The target was a bacterial cold-shock protein, a small β-barrel from a family known for binding single-stranded nucleic acids. The site was a strand surface with exposed phenylalanines, together with the polar and charged loops along its edge.

Target sequence: MSQSGTVKFFNEDKGFGFITPDDGGKDVFVHISAVQSSGLPGLQDGQKVRFDTEPDKRGKGPKAVNLTLG

The binder was an antibody Fv, which began as: VH: EVQLVQSGAEVKKPGESLKISCKGSGYTFTDHWIGWVRQMPGKGLEWMGDIVISEDYSTYSEKFKVQVTISADKSISTAYLQWSSLKASDTAMYYCARELSPNPSRAHYEYDYWGQGTLVTVSS VL: DIVMTQTPLSLSVTPGQPASISCRSSQSLLSRNGNRLLHWYLQKPGQSPQLLIYKASNRYSGVPDRFSGSGSGTDFTLKISRVEAEDVGVYYCSQIFESPLTFGQGTKVEIK

Predicted starting complex, target first:
């Protein structure tokens, strides 16, 4: 189930960023591989996105996948 | 004035735990990342990892990933480097350093302010 | 991991003369958005490292203009147009292209 949020920051050179969910909750980690897998060239600070969450294998909390703009 | 003040020198034995600190002042602590760098006696610099303070998110060099924990306490503007079980090979100088950019999108591991270092000596 | 190789490892310079330090990476440090992801630090005797040059060629605030950085791809150079006594120390390049960050071995600069 997708949710919406705003890109808090995305650092293309370091390959990650965080999304602040619109409905509240903790900021959600996003890796550049998920951005690329979603067909996006990158993310920009303040950009509105929709996304799903799944557990991060490293146990670091949820991560964003399946991103679309808007 | 921006300052990073580290905890004092430590003399420890193998197997003991240790937590050293790095207190930031003169800036908004949560706006900047903190990195940790090791310098073994007479050797060069080794990056250990860093922490995105505002997100409580730590990244590690694979070499150090299972050996140390990087954390922070935002309420007292302090970052930490912690060992659960020290080894003699952990004897080194440990520096904390602040990421230059307050904009995390532009942060590129440009460490503009460094702590004075914490000498950790581990010997039997 | 990206290996950073500095040459020379030691440099003895007459005051007022130029110095040049080379840093070579095991792979290109050019990012997708055109940044050259290499920095230079100086560690003066008994001191913490200090940032000199970021992203290959940008001088950090307060760094004298006798320091300059250049290069691209895998080959980078730090130049000091006229070495002064205060420039003594160990110079490190570091790559920030990928985690883990890695440093060169250091180049010790001395005045002869």
């Amino acid at each position: 189930m997708s949710q919406s949020g705003t890109v808090k920051f995305f650092n293309e050179d370091k390959g990650f960023g965080f999304i602040t969910p619109d409905d509240g909750g903790k900021d959600v980690f996003v890796h550049i591989s998920a951005v690329q897998s979603s067909g996006l060239p990158g993310l920009q600070d303040g950009q509105k996105v929709r996304f799903d969450t799944e557990p991060d294998k490293r146990g670091k909390g949820p991560k964003a996948v399946n991103l679309t703009l808007g | 004035e921006v300052q990073l003040v580290q905890s004092g020198a430590e003399v420890k034995k193998p197997g003991e735990s240790l937590k050293i600190s790095c207190k930031g002042s003169g800036y908004t602590f949560t706006d900047h990342w903190i990195g940790w760098v090791r310098q073994m006696p007479g050797k060069g610099l080794e990056w250990m990892g860093d922490i995105v303070i505002s997100e409580d998110y730590s990244t590690y060099s694979e070499k150090f990933k299972v050996q140390v924990t990087i954390s922070a306490d935002k309420s007292i503007s302090t970052a930490y480097l912690q060992w659960s079980s020290l080894k003699a090979s952990d004897t080194a100088m440990y520096y904390c350093a602040r990421e230059l950019s307050p904009n995390p999108s532009r942060a590129h591991y440009e460490y503009d302010y460094w702590g004075q270092g914490t000498l950790v000596t581990v010997s039997s | 991991d990206i290996v950073m190789t500095q040459t020379p490892l030691s440099l003895s310079v007459t005051p007022g003369q130029p110095a040049s330090i080379s840093c070579r990476s095991s792979q290109s440090l050019l990012s997708r958005n055109g940044n050259r992801l290499l920095h230079w630090y100086l560690q003066k005797p008994g001191q913490s490292p200090q940032l000199l040059i970021y992203k290959a060629s940008n001088r950090y605030s307060g760094v004298p203009d006798r320091f300059s950085g250049s290069g691209s791809g895998t080959d980078f150079t730090l130049k000091i147009s006229r070495v002064e006594a205060e420039d003594v120390g160990v110079y490190y390049c570091s790559q920030i292209f990928e985690s883990p960050l890695t440093f060169g071995q250091g180049t010790k600069v001395e005045i002869k």

Every structure and outcome here was computed with a structural model, so the effects are plausible predictions that no experiment has checked. Binder residues carry H: or L: for the heavy or light chain, and target residues have no prefix. Numbering runs sequentially along each chain. Each mutant was built on, and compared with, the best design so far, called the template.

H:E55L/H:N103D was a far poorer predicted binder than the starting design and could not be placed reliably on the target. In CDR-H2, H:Glu55 had formed a salt bridge with the target's Lys8 and rested against Phe18 and Asp27, while H:Asn103 in CDR-H3 had grazed Asp45. Leucine cannot pair with a lysine's charge, and the new aspartate may have repelled Asp45, so either change could have been responsible.

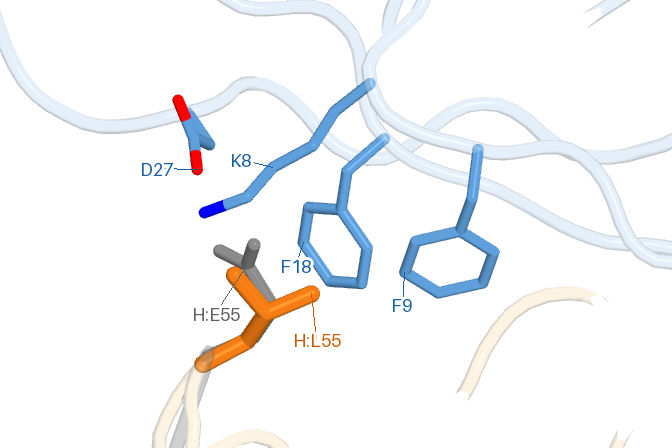
H:E55L beside Lys8, Phe9, Phe18 and Asp27, with the old side chain in gray, the new one in orange and target residues in blue. In every panel, a dashed line is a polar contact in that particular model; the text follows the consensus of the predictions, so the two can differ.

H:E55Y/H:P104I also gave a much poorer predicted binder, with no dependable binding geometry. Besides giving up the charge facing Lys8, it replaced a CDR-H3 proline that had lain against Phe9 and hydrogen-bonded to Asn11 through its backbone. A β-branched isoleucine might have reshaped that loop, but its effect could not be separated from the tyrosine's.

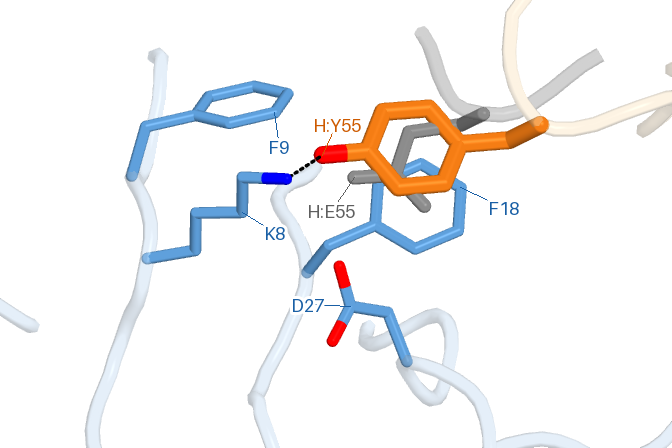
H:E55Y with target residues Lys8, Phe9, Phe18 and Asp27.

With L:I96G/L:E98L, the Fv became a better predicted binder, and both changes were carried forward. Neither CDR-L3 position made a lasting contact with the target before or after, so the contacts did not explain the gain.

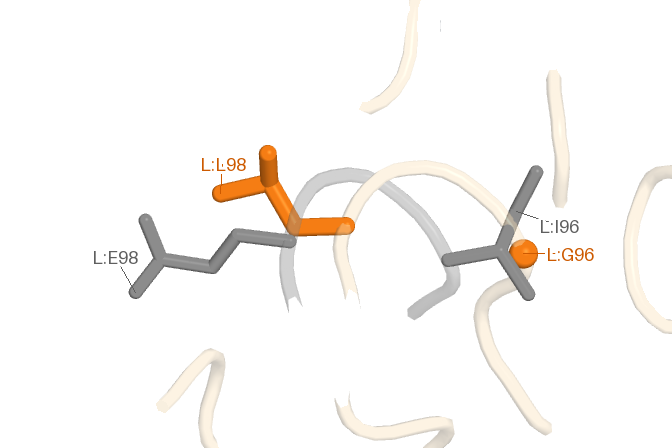
L:I96G/L:E98L, with no target residue near enough to show.

H:Y57V/H:R106L was a far poorer predicted binder than this new template, and no convincing complex emerged. H:Tyr57 in CDR-H2 had lain across Phe16, Phe18 and Phe29 and reached Lys60, whereas H:Arg106 in CDR-H3 had only brushed Asn11. Valine is too short to cover such a broad aromatic patch, which made it the likelier cause, although it was not tested alone.

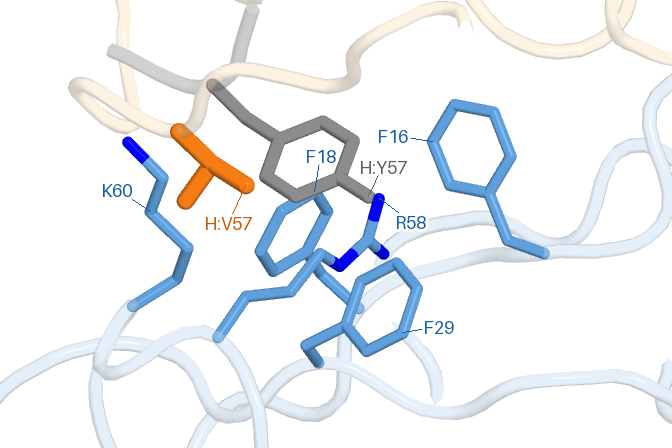
H:Y57V among target residues Phe16, Phe18, Phe29, Arg58 and Lys60.

H:Y57F/H:S105P produced a much poorer predicted binder whose position on the target was uncertain. Phenylalanine kept the ring at H:57 and dropped only the hydroxyl. Proline was chemically more drastic, because H:Ser105 in CDR-H3 had hydrogen-bonded to Asp45 and the Phe10 backbone, and through its own backbone to Asn11. Proline has neither a hydroxyl nor a backbone NH, so it may well have disrupted this network.

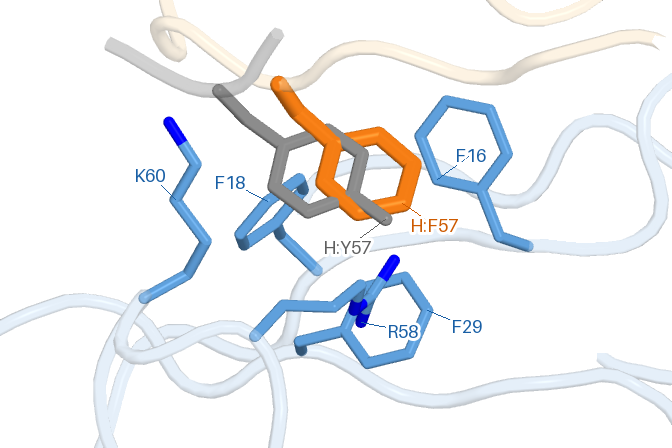
H:Y57F with the target's Phe16, Phe18, Phe29, Arg58 and Lys60.

H:S105G alone was enough to make a far poorer predicted binder, again without a reliable placement. Glycine adds no bulk, so crowding was an unlikely reason. More probably, the loop needed the serine hydroxyl to hold Phe10 and Asp45, and glycine's flexibility may have loosened it further.

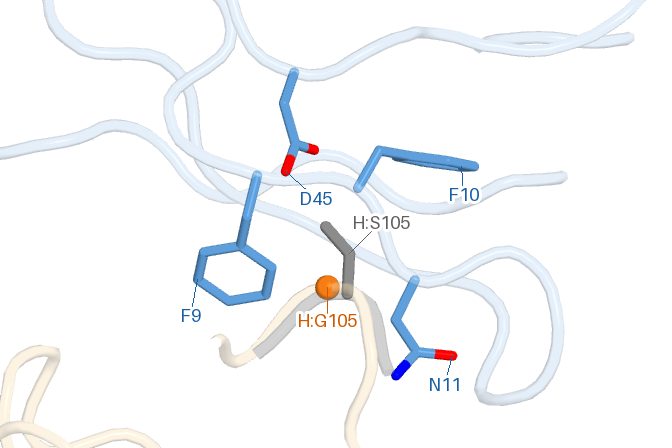
H:S105G next to target residues Phe9, Phe10, Asn11 and Asp45.

H:W33E/H:Y109G yielded a better predicted binder and became the template. H:Trp33 in CDR-H1 had pressed against Phe9, Lys14 and Phe16, and H:Tyr109 in CDR-H3 had also leaned on Lys14. Afterward, H:Glu33 formed a salt bridge with Lys14, and H:Gly109 had no persistent contact. Nearby, H:Asn103 gained a hydrogen bond to Asp45, while H:Glu99 lost its salt bridge to Lys14 and H:Ser105 its bond to the Phe10 backbone. The lysine may have been better served by a well-placed carboxylate than by large rings, though the gain belonged to the two changes together.

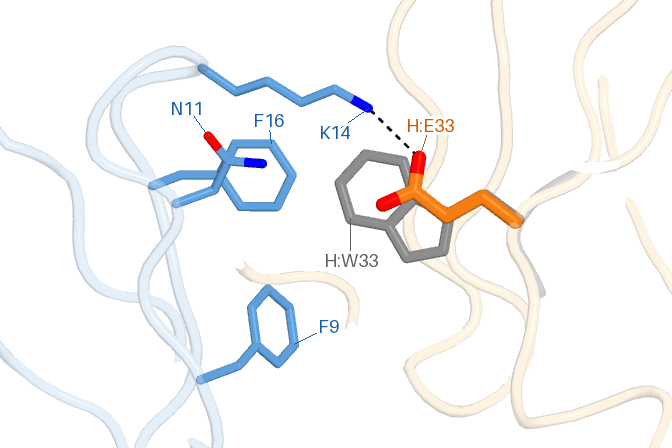
H:W33E with target residues Phe9, Asn11, Lys14 and Phe16.

H:S105I/L:R32K came out as a far poorer predicted binder, with no trustworthy fit to the target. In the template, H:Ser105 still bonded to Asn11 and Asp45, and L:Arg32 in CDR-L1 formed a salt bridge with Glu12. Lysine preserved that positive charge, but isoleucine put a branched hydrocarbon in a polar spot. Given the glycine result, losing the serine was probably sufficient.

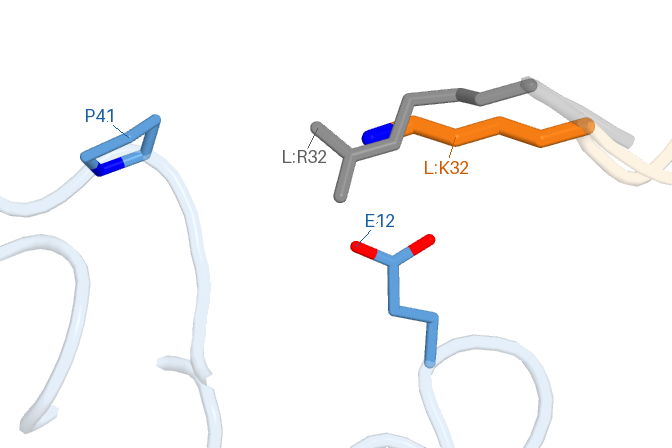
L:R32K near the target's Glu12 and Pro41.

H:E99A/L:R32Y was about as good a predicted binder as the template, which was kept. H:Glu99 in CDR-H3 had already let go of Lys14, and alanine made no regular contact either. L:Tyr32 exchanged the salt bridge for packing against Glu12 and a backbone hydrogen bond to Asp13. Either the new contacts compensated, or that salt bridge had contributed little.

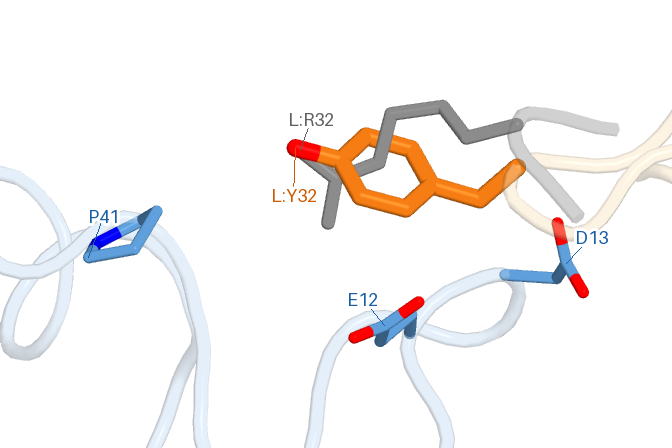
L:R32Y with target residues Glu12, Asp13 and Pro41.

H:E55Y/L:R32K made a much poorer predicted binder. L:Lys32 maintained the salt bridge to Glu12. H:Tyr55 sat against Phe9, Phe18 and Asp27 as the glutamate had, and even replaced a like-charge encounter with Asp27 by a hydrogen bond. However, the salt bridge to Lys8 was gone, H:Val52 came off Phe9, and H:Asn103 lost its bond to Asp45. Every mutant that removed H:Glu55 fared badly, suggesting that pairing with Lys8 outweighed the nearby repulsion, although each carried a second change.

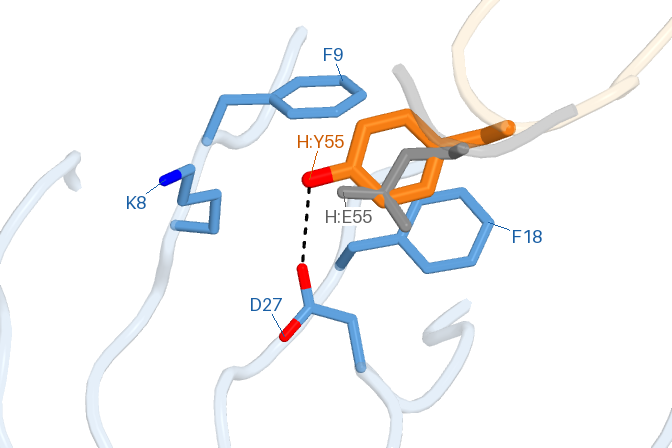
H:E55Y alongside the target's Lys8, Phe9, Phe18 and Asp27.

The single change H:P104F resulted in a far poorer predicted binder. Phenylalanine still touched Phe9 and now reached Lys8, but the proline's backbone hydrogen bond to Asn11 disappeared. So did the contacts of H:Val52 with Phe9 and H:Asn103 with Asp45. The large ring seemed to have found room by displacing the loop and its neighbors.

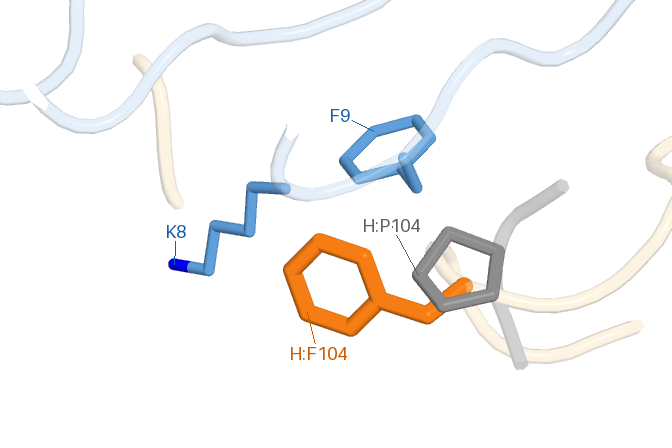
H:P104F beside target residues Lys8 and Phe9.

H:V52L/L:R32Y was likewise a much poorer predicted binder. H:Val52 in CDR-H2 had nestled against both Phe9 and Phe16, but leucine met only Phe9. L:Tyr32 lay against Glu12 in place of the salt bridge, this time without a bond to Asp13, and H:Asn103 parted from Asp45. Since the tyrosine had been tolerated alongside H:E99A, suspicion fell on the longer leucine fitting poorly against the target's rings.

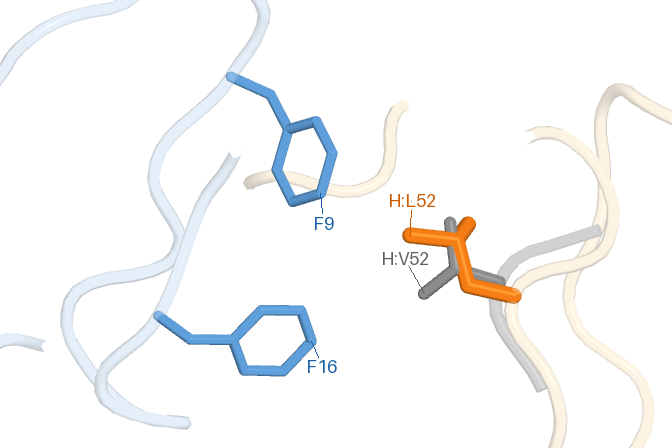
H:V52L with the target's Phe9 and Phe16.

H:S105W gave a far poorer predicted binder that found no settled position on the target. Tryptophan replaced the small residue that had bonded to Asn11 and Asp45, and was probably too large for the space. Because glycine had also failed, the simplest reading was that this position needed the serine's hydroxyl as well as its small size.

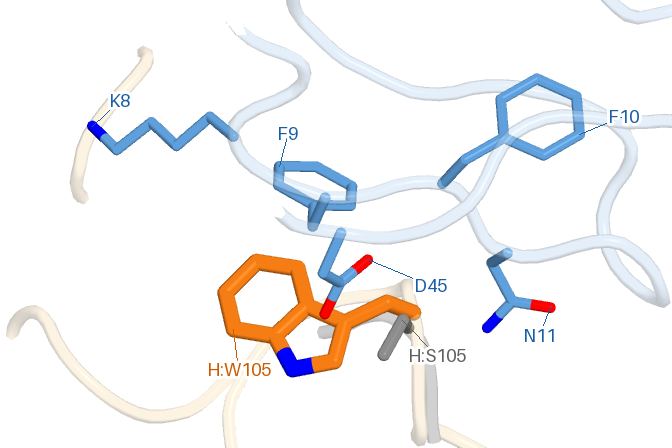
H:S105W laid onto the template's pose, with target residues Lys8, Phe9, Phe10, Asn11 and Asp45.

H:D50T/H:R106K left predicted binding essentially unchanged and was not adopted. H:Asp50 in CDR-H2 had formed a salt bridge with Lys14, and threonine offered no stable contact in its place. H:Lys106 skimmed Asn11 just as the arginine had. The lost salt bridge may have been affordable because H:Glu33 was still there to pair with Lys14.

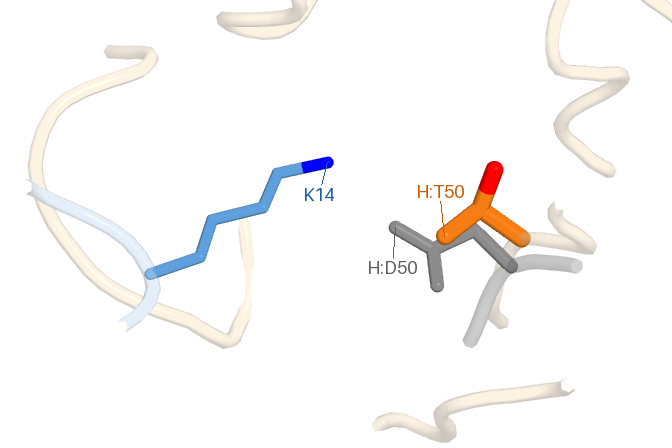
H:D50T near the target's Lys14.

L:F97G was a better predicted binder and took over as the template. This CDR-L3 position had only a glancing contact with Asp13, whether it held phenylalanine or glycine. Removing the ring might have let neighboring loops settle, but the contacts at this position offered no explanation.

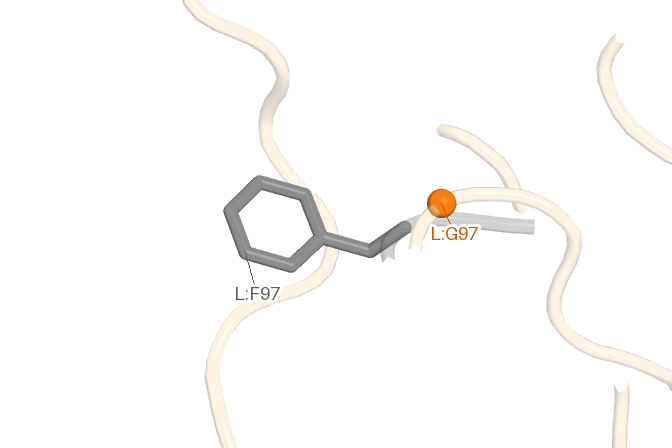
L:F97G, with no target residue close enough to be drawn.

H:P104L was neither a better nor a poorer predicted binder to any clear degree, so the proline stayed. Leucine preserved both the packing against Phe9 and the backbone hydrogen bond to Asn11, which phenylalanine had broken. H:Asn103 again lost its bond to Asp45, suggesting that this loss alone did not account for the earlier large setbacks.

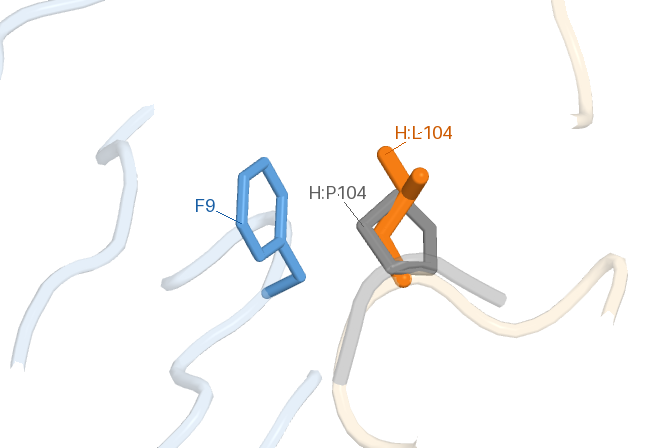
H:P104L against the target's Phe9.

The best design overall combined H:W33E/H:Y109G with L:I96G/L:F97G/L:E98L. It was a far better predicted binder than the start, and its interface was modelled with confidence.

Final sequence: VH: EVQLVQSGAEVKKPGESLKISCKGSGYTFTDHEIGWVRQMPGKGLEWMGDIVISEDYSTYSEKFKVQVTISADKSISTAYLQWSSLKASDTAMYYCARELSPNPSRAHGEYDYWGQGTLVTVSS VL: DIVMTQTPLSLSVTPGQPASISCRSSQSLLSRNGNRLLHWYLQKPGQSPQLLIYKASNRYSGVPDRFSGSGSGTDFTLKISRVEAEDVGVYYCSQGGLSPLTFGQGTKVEIK

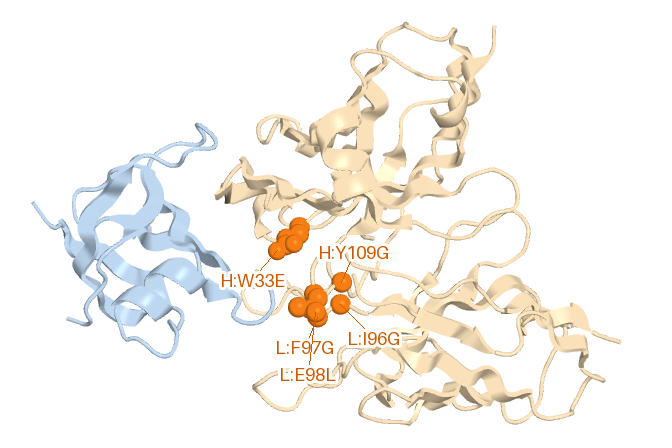
The whole final complex, with the target in pale blue, the binder in pale orange and the side chains that differ from the start as orange spheres.

Taken together, the predictions favored a binder that covered the target's phenylalanines with closely fitting side chains. That meant a compact valine at H:52 against Phe9 and Phe16, a tyrosine at H:57 across Phe16, Phe18 and Phe29, and proline or leucine at H:104, touching Phe9 while its backbone bonded to Asn11. Around that patch, they favored acids facing the lysines: H:Glu55 for Lys8, and H:Glu33 for Lys14 with dispensable help from H:Asp50.

Along the polar edge, the clearest preference was for serine at H:105, which in the final design bonded to Phe10, Asn11 and Asp45. Beside it, the H:Ala107 backbone held Asn11, H:His108 held Asp13 and H:Asn103 reached Asp45. The predictions also leaned toward less bulk at L:96 and L:97, for reasons the contacts did not reveal. They argued against replacing H:Ser105 or putting phenylalanine at H:104 and, less certainly because those changes came in pairs, against removing the charge at H:55, enlarging H:Val52 or replacing H:Tyr57.